# Design notebook: an antibody Fv against a phage anti-repressor protein

The target is a phage anti-repressor protein, possibly one domain of it. The binder is an antibody Fv, with chains VH and VL.

The site poses a mixed chemical problem. Phenylalanines, leucine and isoleucine offer a greasy surface that rewards close nonpolar contact, but glutamates sit among them, and a buried acid without a partner is costly. A binder has to cover the one and answer the other.

All structures here are computed models, and whether each change helps or hurts binding is likewise a computed prediction that no experiment has checked.

Each design is compared with the parent, the best design so far, and replaces it only if predicted to be better. Residues are numbered sequentially along each chain.

Target sequence: MENQLMFNFEGESVRTVVKDNQTYFVGNEVAKILGYSNYRNAINNHAEDEDKLRTQIRYAGQLRNVTLINESGLYSLIFSSKLE

Starting design: VH: DVQLQESGPSLVKPSQTLSLTCSVTGDSINNKIWSWIRKFPGNRLEYMGYVFFTGTTYYNPSLKSRISITRDTSKNQYYLDLNSVTTEDTATYYCANLQLGYWGQGTLVTVSA VL: DIVLTQSPATLSVTPGNSVSLSCRASQSVKNNLHWYQQKSHESPRLLIKAASTLVSGIPSRFSGSGSGTDFTLSINSVETEDFGMYFCQQVYNRPQTFGGGTKLEIK

A model of the two together, with the target as the first chain:
Amino acid sequence: MENQLMFNFEGESVRTVVKDNQTYFVGNEVAKILGYSNYRNAINNHAEDEDKLRTQIRYAGQLRNVTLINESGLYSLIFSSKLE
Amino acid sequence: DVQLQESGPSLVKPSQTLSLTCSVTGDSINNKIWSWIRKFPGNRLEYMGYVFFTGTTYYNPSLKSRISITRDTSKNQYYLDLNSVTTEDTATYYCANLQLGYWGQGTLVTVSA
Amino acid sequence: DIVLTQSPATLSVTPGNSVSLSCRASQSVKNNLHWYQQKSHESPRLLIKAASTLVSGIPSRFSGSGSGTDFTLSINSVETEDFGMYFCQQVYNRPQTFGGGTKLEIK
């Protein structure tokens, strides 16, 4: 439910979220770290539909609508990013 | 600057395990994705697999029963083990960070009796 | 696996002329296609990311276009240092796959 682990990626903390016994990353957070200007567009262009899950998670005590992406989707985002 | 260098044997006998090391300088291996790629005679490239910054691995299904990729963050190195090699595993092996376009110089490994 | 078919296999050109290299994917990869150059005895060199983004330090005579299944690498006014192999790579679906390459050689 609130199983969140932080990893260091590109000098930034990246959150993993466990939901339904699968590990996900918060899509907007990773897109921001990777320097994408339009987070929704980046996720849609680089992550397949099977790699995404729209849901709510708890941020600072409040529920927020987010798009979660799995490792495969994050891989595509990372490799296509303009981050140098 | 990030630099990668492959090291290991250049000759391996059939049925043995091919073991290679990638030494990374200029960045920590636990904050990026690090890949192994090989190039066969005849210019065919094959993606072998990666180790993710979370520590998880991915292996090309064509190799999954024979391949292992590991890392040692204290030495800033990651490794390739390819079991039960045959002459068809003769190739130039590269370690790489594909997102940034950084590749090692490549090491030719010949599998021969 | 997504198959990338590059054509032609070999392209002969006189320096100064322009060329286009084709990469066709067996299914849509959207814009998740990269182009590499590899000269003899060298490691691959990334030229183009995400179909059309020129990598810093790569000469502006290189450009990429296309999306979905059809992609083109263009070299305007080929120079002698441009001869070598060119590969496309998709990173949309695992495993990542490479095209078979196009050899650019002097005519």

## 1. VH Lys32 and Thr56, VL Asn31

This design puts arginine in place of VH Lys32, serine in place of VH Thr56, and aspartate in place of VL Asn31. In the parent, Lys32 forms a salt bridge with target Glu10, Thr56 hydrogen-bonds to target Glu71, and Asn31 makes only slight contact with target Asn45 and His46.

Together the substitutions are predicted to be harmless, leaving affinity about level, and the parent stays. Arg32 keeps the salt bridge, Ser56 keeps the hydrogen bond, and Asp31 still only grazes the target. Conserved charge at 32 and a conserved hydroxyl at 56 probably account for the small effect.

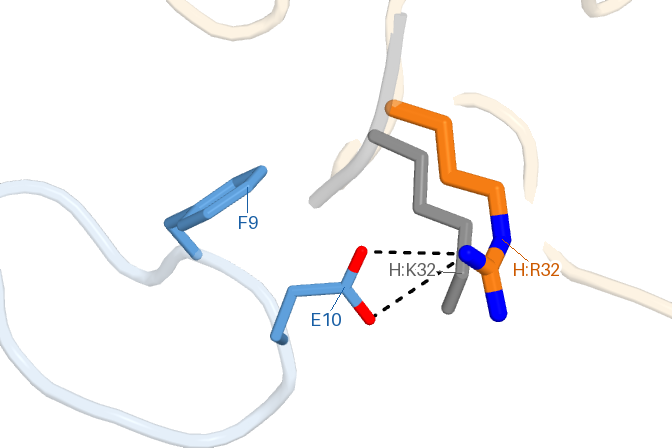
Arginine in place of VH Lys32, near target Phe9 and Glu10; the old side chain is gray, the new one orange and the target's residues blue. These views use one predicted model apiece and draw its polar contacts as dashes; the text follows the consensus of the predictions, so the two can differ.

## 2. VH Thr56 and VL Asn31

Serine replaces VH Thr56 again, now with serine in place of VL Asn31. The old residues are those just described: a hydrogen bond to target Glu71, and a light touch on Asn45 and His46.

The pair is predicted to strengthen binding, and this design becomes the parent. Ser56 keeps its bond to Glu71, while Ser31 lightly touches only His46. Elsewhere, VL Leu46 now packs against target Phe79, and VH Ile33 gives up its contact with Ile78. These modest shifts do not clearly explain the gain, and neither serine can be credited alone.

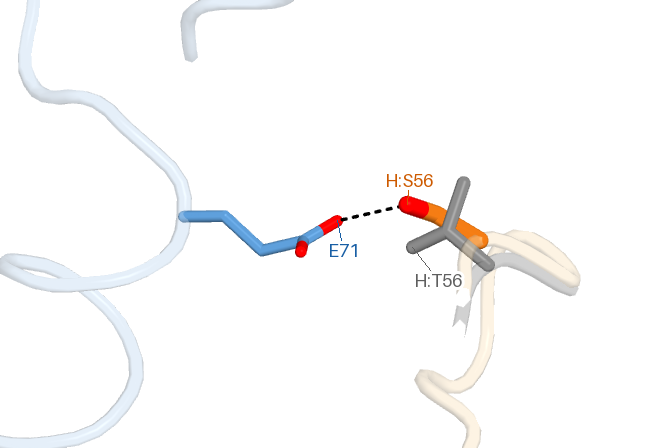
Serine in place of VH Thr56, with target Glu71.

## 3. VH Asn31 and Phe53

Here serine takes the place of VH Asn31 and leucine the place of VH Phe53. Asn31 lightly touches target Asn8, Phe9 and Glu10. Phe53 lies against a hydrophobic cluster: target Phe7, Phe9, Phe25 and Leu74.

This design is expected to reduce affinity, so the parent is kept. Leu53 holds on to Phe7 and Phe9 but loses Phe25 and Leu74, and Ser31 no longer reaches Phe9. VH Ile33 also loses target Tyr75. A smaller, non-aromatic side chain at 53 likely covers less of the cluster, though the serine may contribute.

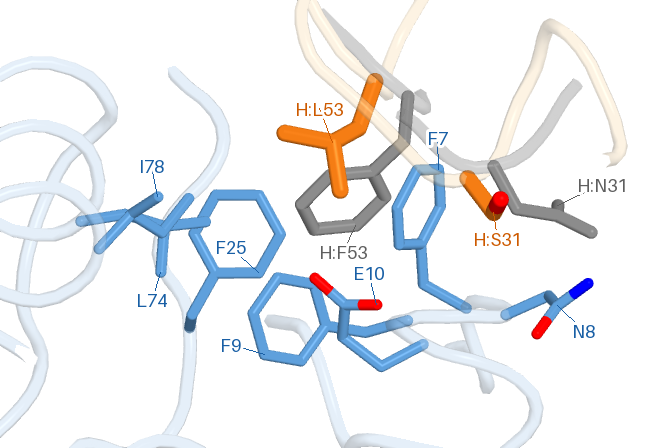
Leucine in place of VH Phe53 and serine in place of VH Asn31, near target Phe7, Asn8, Phe9, Glu10, Phe25, Leu74 and Ile78.

## 4. VH Lys32 and VL Val55

Arginine replaces VH Lys32, the salt-bridge partner of target Glu10, and methionine replaces VL Val55, which has no lasting contact with the target.

The combination is computed to be unfavorable, and the parent stands. Arg32 still pairs with Glu10, and Met55 makes slight contact with target Glu84. Around them, VH Gln99 exchanges a hydrogen bond to the backbone of Leu83 for one to Glu10, and VL Lys30 loses its contacts with Asn44 and Asn45. The rearrangement is mixed, and the contacts do not show which substitution is at fault.

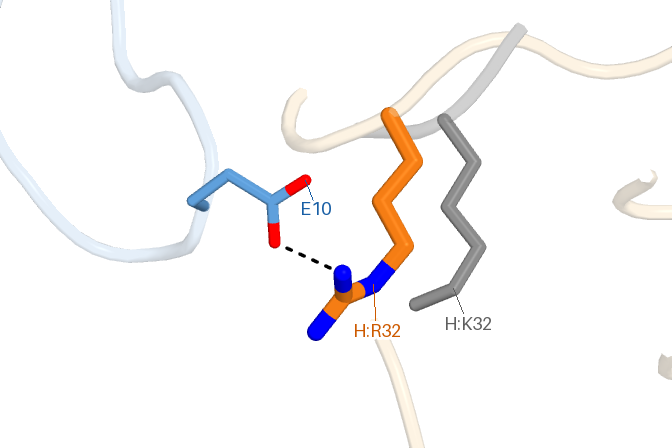
Arginine in place of VH Lys32, with target Glu10.

## 5. VH Gln99 and Leu100, VL Val91

Three substitutions arrive together: arginine in place of VH Gln99, tyrosine in place of VH Leu100, and leucine in place of VL Val91. Gln99 packs against target Ile78 and Phe79 and hydrogen-bonds to the backbone of Leu83. Leu100 only brushes Glu84. Val91 packs against Tyr75, Ser76 and Phe79, and its backbone hydrogen-bonds to Ser76.

The set is predicted to strengthen binding, and this design is the new parent. Arg99 forms salt bridges with Glu10 and Glu84 while keeping its nonpolar contacts. Tyr100 packs against Glu10 and hydrogen-bonds to it. Leu91 retains only Phe79. VL Lys30 also gains a salt bridge with target Glu48. Positive charge placed between acids is a plausible reason, but the three changes are not separated.

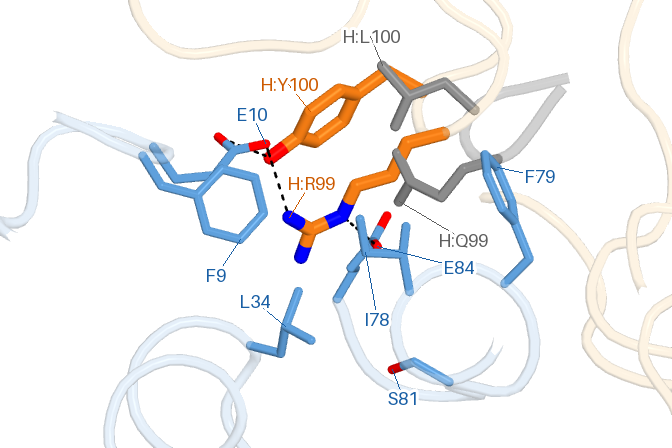
Arginine in place of VH Gln99 and tyrosine in place of VH Leu100, near target Phe9, Glu10, Leu34, Ile78, Phe79, Ser81 and Glu84.

## 6. VH Leu98 and VL Arg94

Isoleucine replaces VH Leu98, which packs against target Phe79, and asparagine replaces VL Arg94, which in the current parent forms a salt bridge with target Glu71.

Affinity is expected to be reduced, and the parent remains. Ile98 still covers Phe79, but Asn94 does no more than touch Tyr75. VH Arg99 also loses its packing on Phe79. Because asparagine carries no charge, the lost salt bridge is a likely cause, though isoleucine's share is unknown.

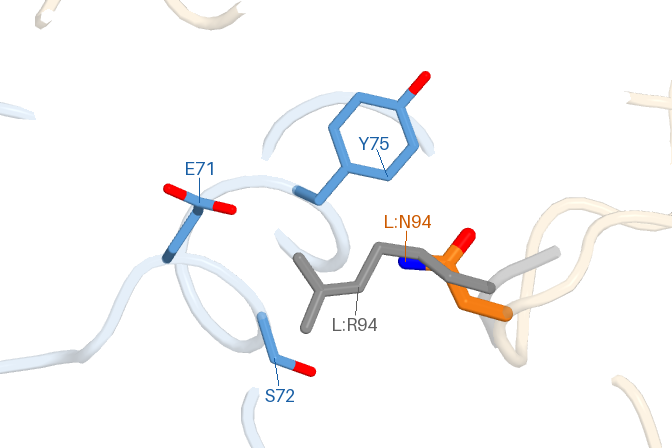
Asparagine in place of VL Arg94, near target Glu71, Ser72 and Tyr75.

## 7. VH Asn31 and Phe53, VL Asn32

The VH pair from design 3, serine for Asn31 and leucine for Phe53, returns on the newer parent, joined by valine in place of VL Asn32. Asn31 now packs against target Asn8, Phe9 and Glu10, with a backbone-to-backbone hydrogen bond to Glu10. Phe53 covers Phe7, Phe9, Val14, Phe25 and Leu74. Asn32 packs against Ser80 and hydrogen-bonds to the backbone of Ser76.

Binding is predicted to be essentially unchanged, so the parent is not replaced. Ser31 keeps Asn8 and the backbone bond; Leu53 keeps only Phe9 and Phe25. Val32 gives up the hydrogen bond but packs against Phe79 as well as Ser80. That added nonpolar contact may offset the loss at 53, which this design cannot prove.

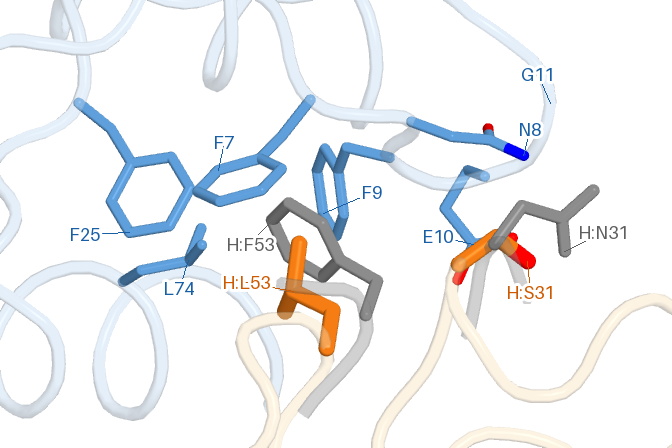
Leucine in place of VH Phe53 and serine in place of VH Asn31, near target Phe7, Asn8, Phe9, Glu10, Gly11, Phe25 and Leu74.

## 8. VH Phe53 and VL Thr53

Serine replaces VH Phe53, with its five hydrophobic neighbors on the target, while phenylalanine replaces VL Thr53, which packs against target Lys82.

This design is predicted to weaken binding greatly, and the parent holds. The model cannot place either new side chain with confidence, so no new contacts can be read from it. Small, polar serine is a poor match for a hydrophobic cluster, which probably matters here, but the VL change may add to the harm.

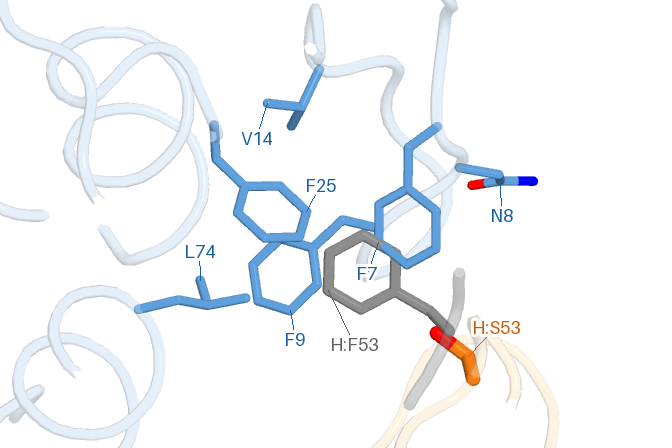
Serine in place of VH Phe53, near target Phe7, Asn8, Phe9, Val14, Phe25 and Leu74.

## 9. VH Asn31 and Arg99

Serine again replaces VH Asn31, and histidine replaces VH Arg99, the residue that bridges target Glu10 and Glu84 while packing against Ile78 and Phe79.

The pair is computed to be unfavorable, and the parent is retained. His99 keeps the nonpolar contacts and a hydrogen bond to Glu10, but loses Glu84. Ser31 retains its backbone bond to Glu10. Histidine is mostly uncharged near neutral pH, so it probably answers two acids less well than arginine does.

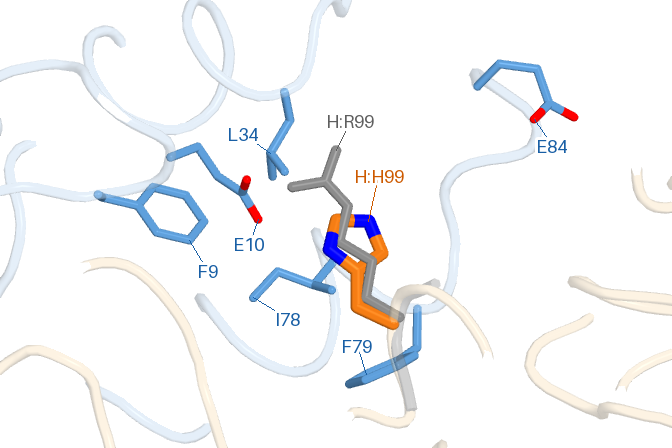
Histidine in place of VH Arg99, near target Phe9, Glu10, Leu34, Ile78, Phe79 and Glu84.

## 10. VL Lys30 and Asn32

Arginine takes the place of VL Lys30, which forms a salt bridge with target Glu48, and valine takes the place of VL Asn32, which bonds to the backbone of Ser76 and packs against Ser80.

No real change in affinity is predicted, and the parent stays in place. Arg30 keeps the salt bridge and adds a hydrogen bond to the backbone of Asn45. Val32 again exchanges its hydrogen bond for contact with Phe79. Preserved charge at 30 fits the neutral result.

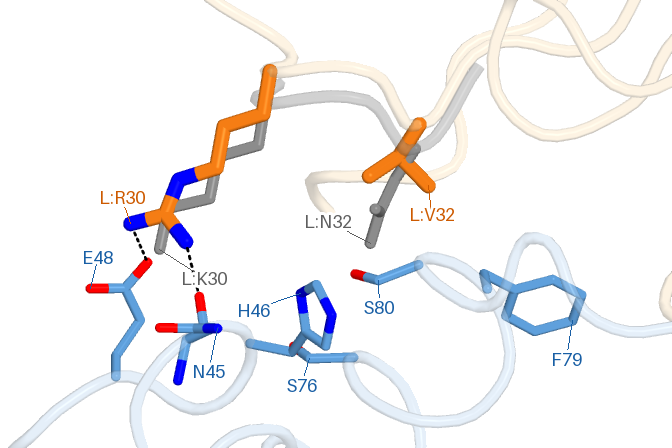
Valine in place of VL Asn32 and arginine in place of VL Lys30, near target Asn45, His46, Glu48, Ser76, Phe79 and Ser80.

## 11. VH Phe53 and VL Leu91

Methionine replaces VH Phe53 in the hydrophobic cluster, and glutamate replaces VL Leu91, which packs against target Phe79.

Together they are predicted to be severely harmful, and the parent is unchanged. Met53 touches only Phe7 and Phe9. Glu91 still lies against Phe79, while VH Tyr50 loses target Glu71 and VH Leu98 loses Phe79. Setting a charged acid against an aromatic ring likely costs binding, as may the thinner cover at 53; their shares are unresolved.

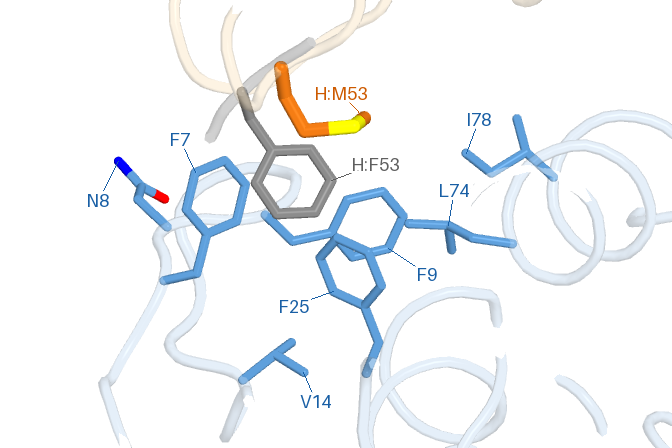
Methionine in place of VH Phe53, near target Phe7, Asn8, Phe9, Val14, Phe25, Leu74 and Ile78.

## 12. VH Phe52 and Arg99, VL Lys49

Tyrosine replaces VH Phe52, isoleucine replaces VH Arg99, and glutamine replaces VL Lys49. Phe52 packs against target Phe25, Glu71 and Leu74; Arg99 holds Glu10 and Glu84; Lys49 hydrogen-bonds to the backbone of Leu83.

A large loss of affinity is expected, and the parent carries on. Tyr52 gains a hydrogen bond to the backbone of Glu71 but loses Phe25. Ile99 keeps Ile78 and Phe79 without either salt bridge, and Gln49 merely grazes Lys82. Removing the charge that faces two acids is a probable contributor among three.

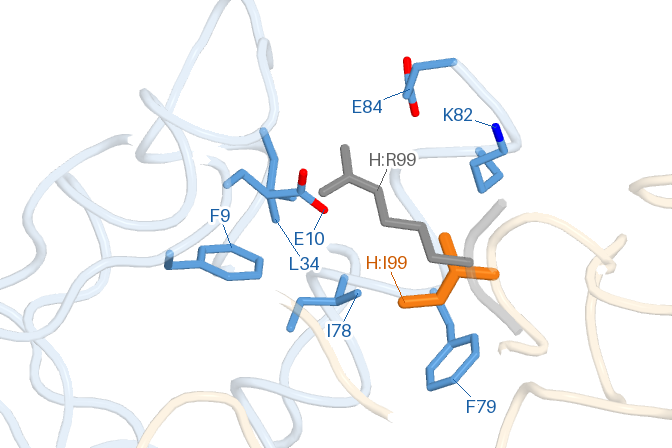
Isoleucine in place of VH Arg99, near target Phe9, Glu10, Leu34, Ile78, Phe79, Lys82 and Glu84.

## 13. VH Ser56, VL Ser52 and Arg94

Lysine replaces VH Ser56, arginine replaces VL Ser52, and phenylalanine replaces VL Arg94. The old residues are all polar partners: Ser56 hydrogen-bonds to target Glu71, Ser52 to Lys82, and Arg94 forms a salt bridge with Glu71.

The trio is predicted to weaken binding strongly, leaving the parent in place. Lys56 hardly meets Glu71, and neither Arg52 nor Phe94 finds a lasting contact. VH Tyr58 picks up Glu71 as Tyr50 lets it go. Uncharged phenylalanine cannot replace the salt bridge, one likely reason among several.

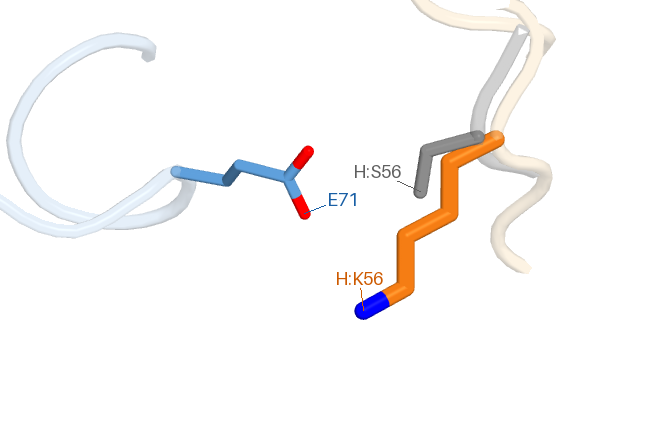
Lysine in place of VH Ser56, with target Glu71.

## 14. VH Leu98 and Tyr100, VL Ala50

Isoleucine replaces VH Leu98, phenylalanine replaces VH Tyr100, and leucine replaces VL Ala50. Leu98 packs against target Phe79, Tyr100 packs against and hydrogen-bonds to Glu10, and the backbone of Ala50 hydrogen-bonds to Lys82.

This design is computed to be strongly unfavorable, and the parent survives. Ile98 keeps Phe79. Phe100 turns to Phe79 and leaves Glu10, to which Arg99 also loses its salt bridge. Leu50 packs against Ser80 and Lys82 without the backbone bond. Phenylalanine lacks tyrosine's hydroxyl, so poorer service to Glu10 is a reasonable inference, not an isolated cause.

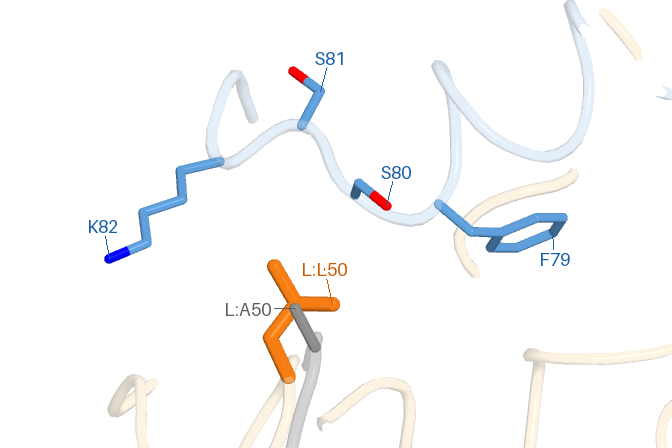
Leucine in place of VL Ala50, near target Phe79, Ser80, Ser81 and Lys82.

## 15. VH Lys32 and Phe53

Arginine replaces VH Lys32, which packs against target Glu10 and forms a salt bridge with it, and valine replaces VH Phe53 in the hydrophobic cluster.

The predicted effect is a large weakening of binding, and the parent is kept. Arg32 preserves the salt bridge, but Val53 reaches only Phe7 and Phe9. Neighboring VH Asn31 also loses Phe9 and its contacts with Glu10. Valine's smaller size probably leaves the cluster poorly covered.

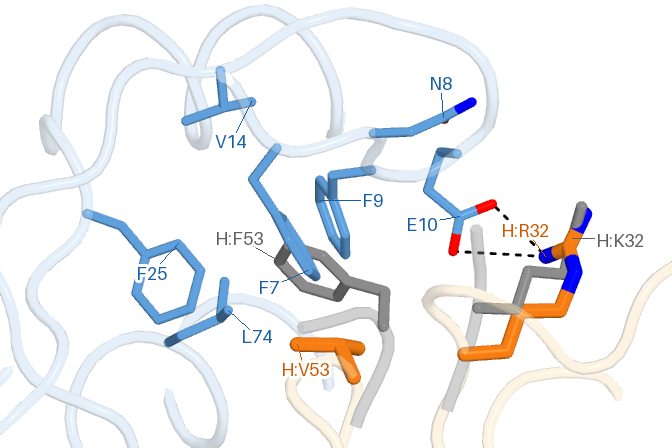
Valine in place of VH Phe53 and arginine in place of VH Lys32, near target Phe7, Asn8, Phe9, Glu10, Val14, Phe25 and Leu74.

## 16. VH Ile33 and VL Lys49

Valine replaces VH Ile33, which lightly touches target Ile78, and histidine replaces VL Lys49, which hydrogen-bonds to the backbone of Leu83.

The two are predicted to be harmless, with affinity about level, and the parent is not displaced. Val33 keeps the same light touch, and His49 packs against Leu83 instead of hydrogen-bonding. VH Arg99 gains contacts with Ser81 and Leu83, while VL Lys30 loses its salt bridge with Glu48. Gains and losses may simply balance.

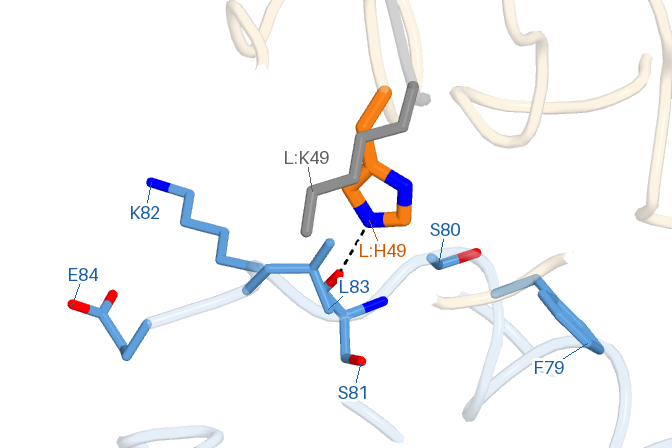
Histidine in place of VL Lys49, near target Phe79, Ser80, Ser81, Lys82, Leu83 and Glu84.

## The best design and what this target wants

The overall best is design 5, which also carries the two serines from design 2. It is predicted to bind far better than the starting design.

Final design: VH: DVQLQESGPSLVKPSQTLSLTCSVTGDSINNKIWSWIRKFPGNRLEYMGYVFFTGSTYYNPSLKSRISITRDTSKNQYYLDLNSVTTEDTATYYCANLRYGYWGQGTLVTVSA VL: DIVLTQSPATLSVTPGNSVSLSCRASQSVKSNLHWYQQKSHESPRLLIKAASTLVSGIPSRFSGSGSGTDFTLSINSVETEDFGMYFCQQLYNRPQTFGGGTKLEIK

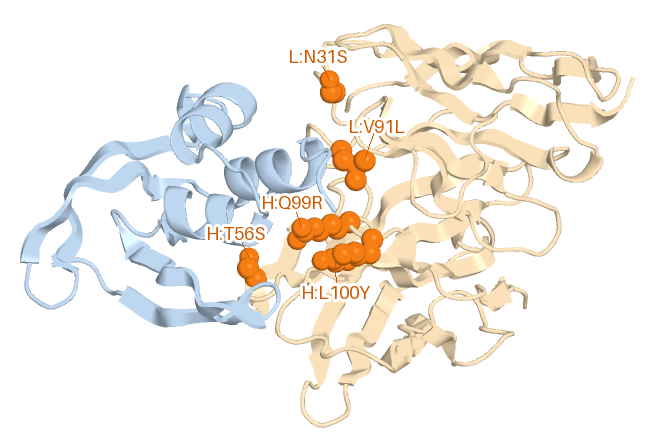
The whole final complex, with the target pale blue, the binder pale orange, and the side chains that differ from the start shown as orange spheres.

The predictions favor a binder that joins an aromatic anchor to well-placed positive charge. At VH 53, phenylalanine covers target Phe7, Phe9, Val14, Phe25 and Leu74. Serine, methionine and valine all appear in designs predicted to be much weaker; leucine falls behind once and holds level once, in different company. VH Phe52 and Leu98 extend the nonpolar surface, though their replacements were never tested alone.

At VH 99, arginine suits Glu10 and Glu84; designs with histidine or isoleucine there are predicted to be weaker. Tyrosine at VH 100 offers Glu10 both packing and a hydrogen bond. VH 32 keeps its salt bridge as lysine or arginine, but arginine brings no predicted gain in any combination. For Glu71, the predictions favor a small hydroxyl side chain at VH 56 and arginine at VL 94.

On VL, a positive charge at 30 suits Glu48, and position 32 tolerates asparagine or valine. Position 91 favors a nonpolar residue against Phe79. Lysine or histidine appears acceptable at 49, while small residues at 50 and 52 go with hydrogen bonds to Lys82.

What to avoid, on these predictions, is shrinking the side chain at VH 53, removing the positive charge at VH 99 or VL 94, or setting an acid against Phe79. Most of these substitutions came in company, so each lesson is a well-supported guess rather than an isolated effect.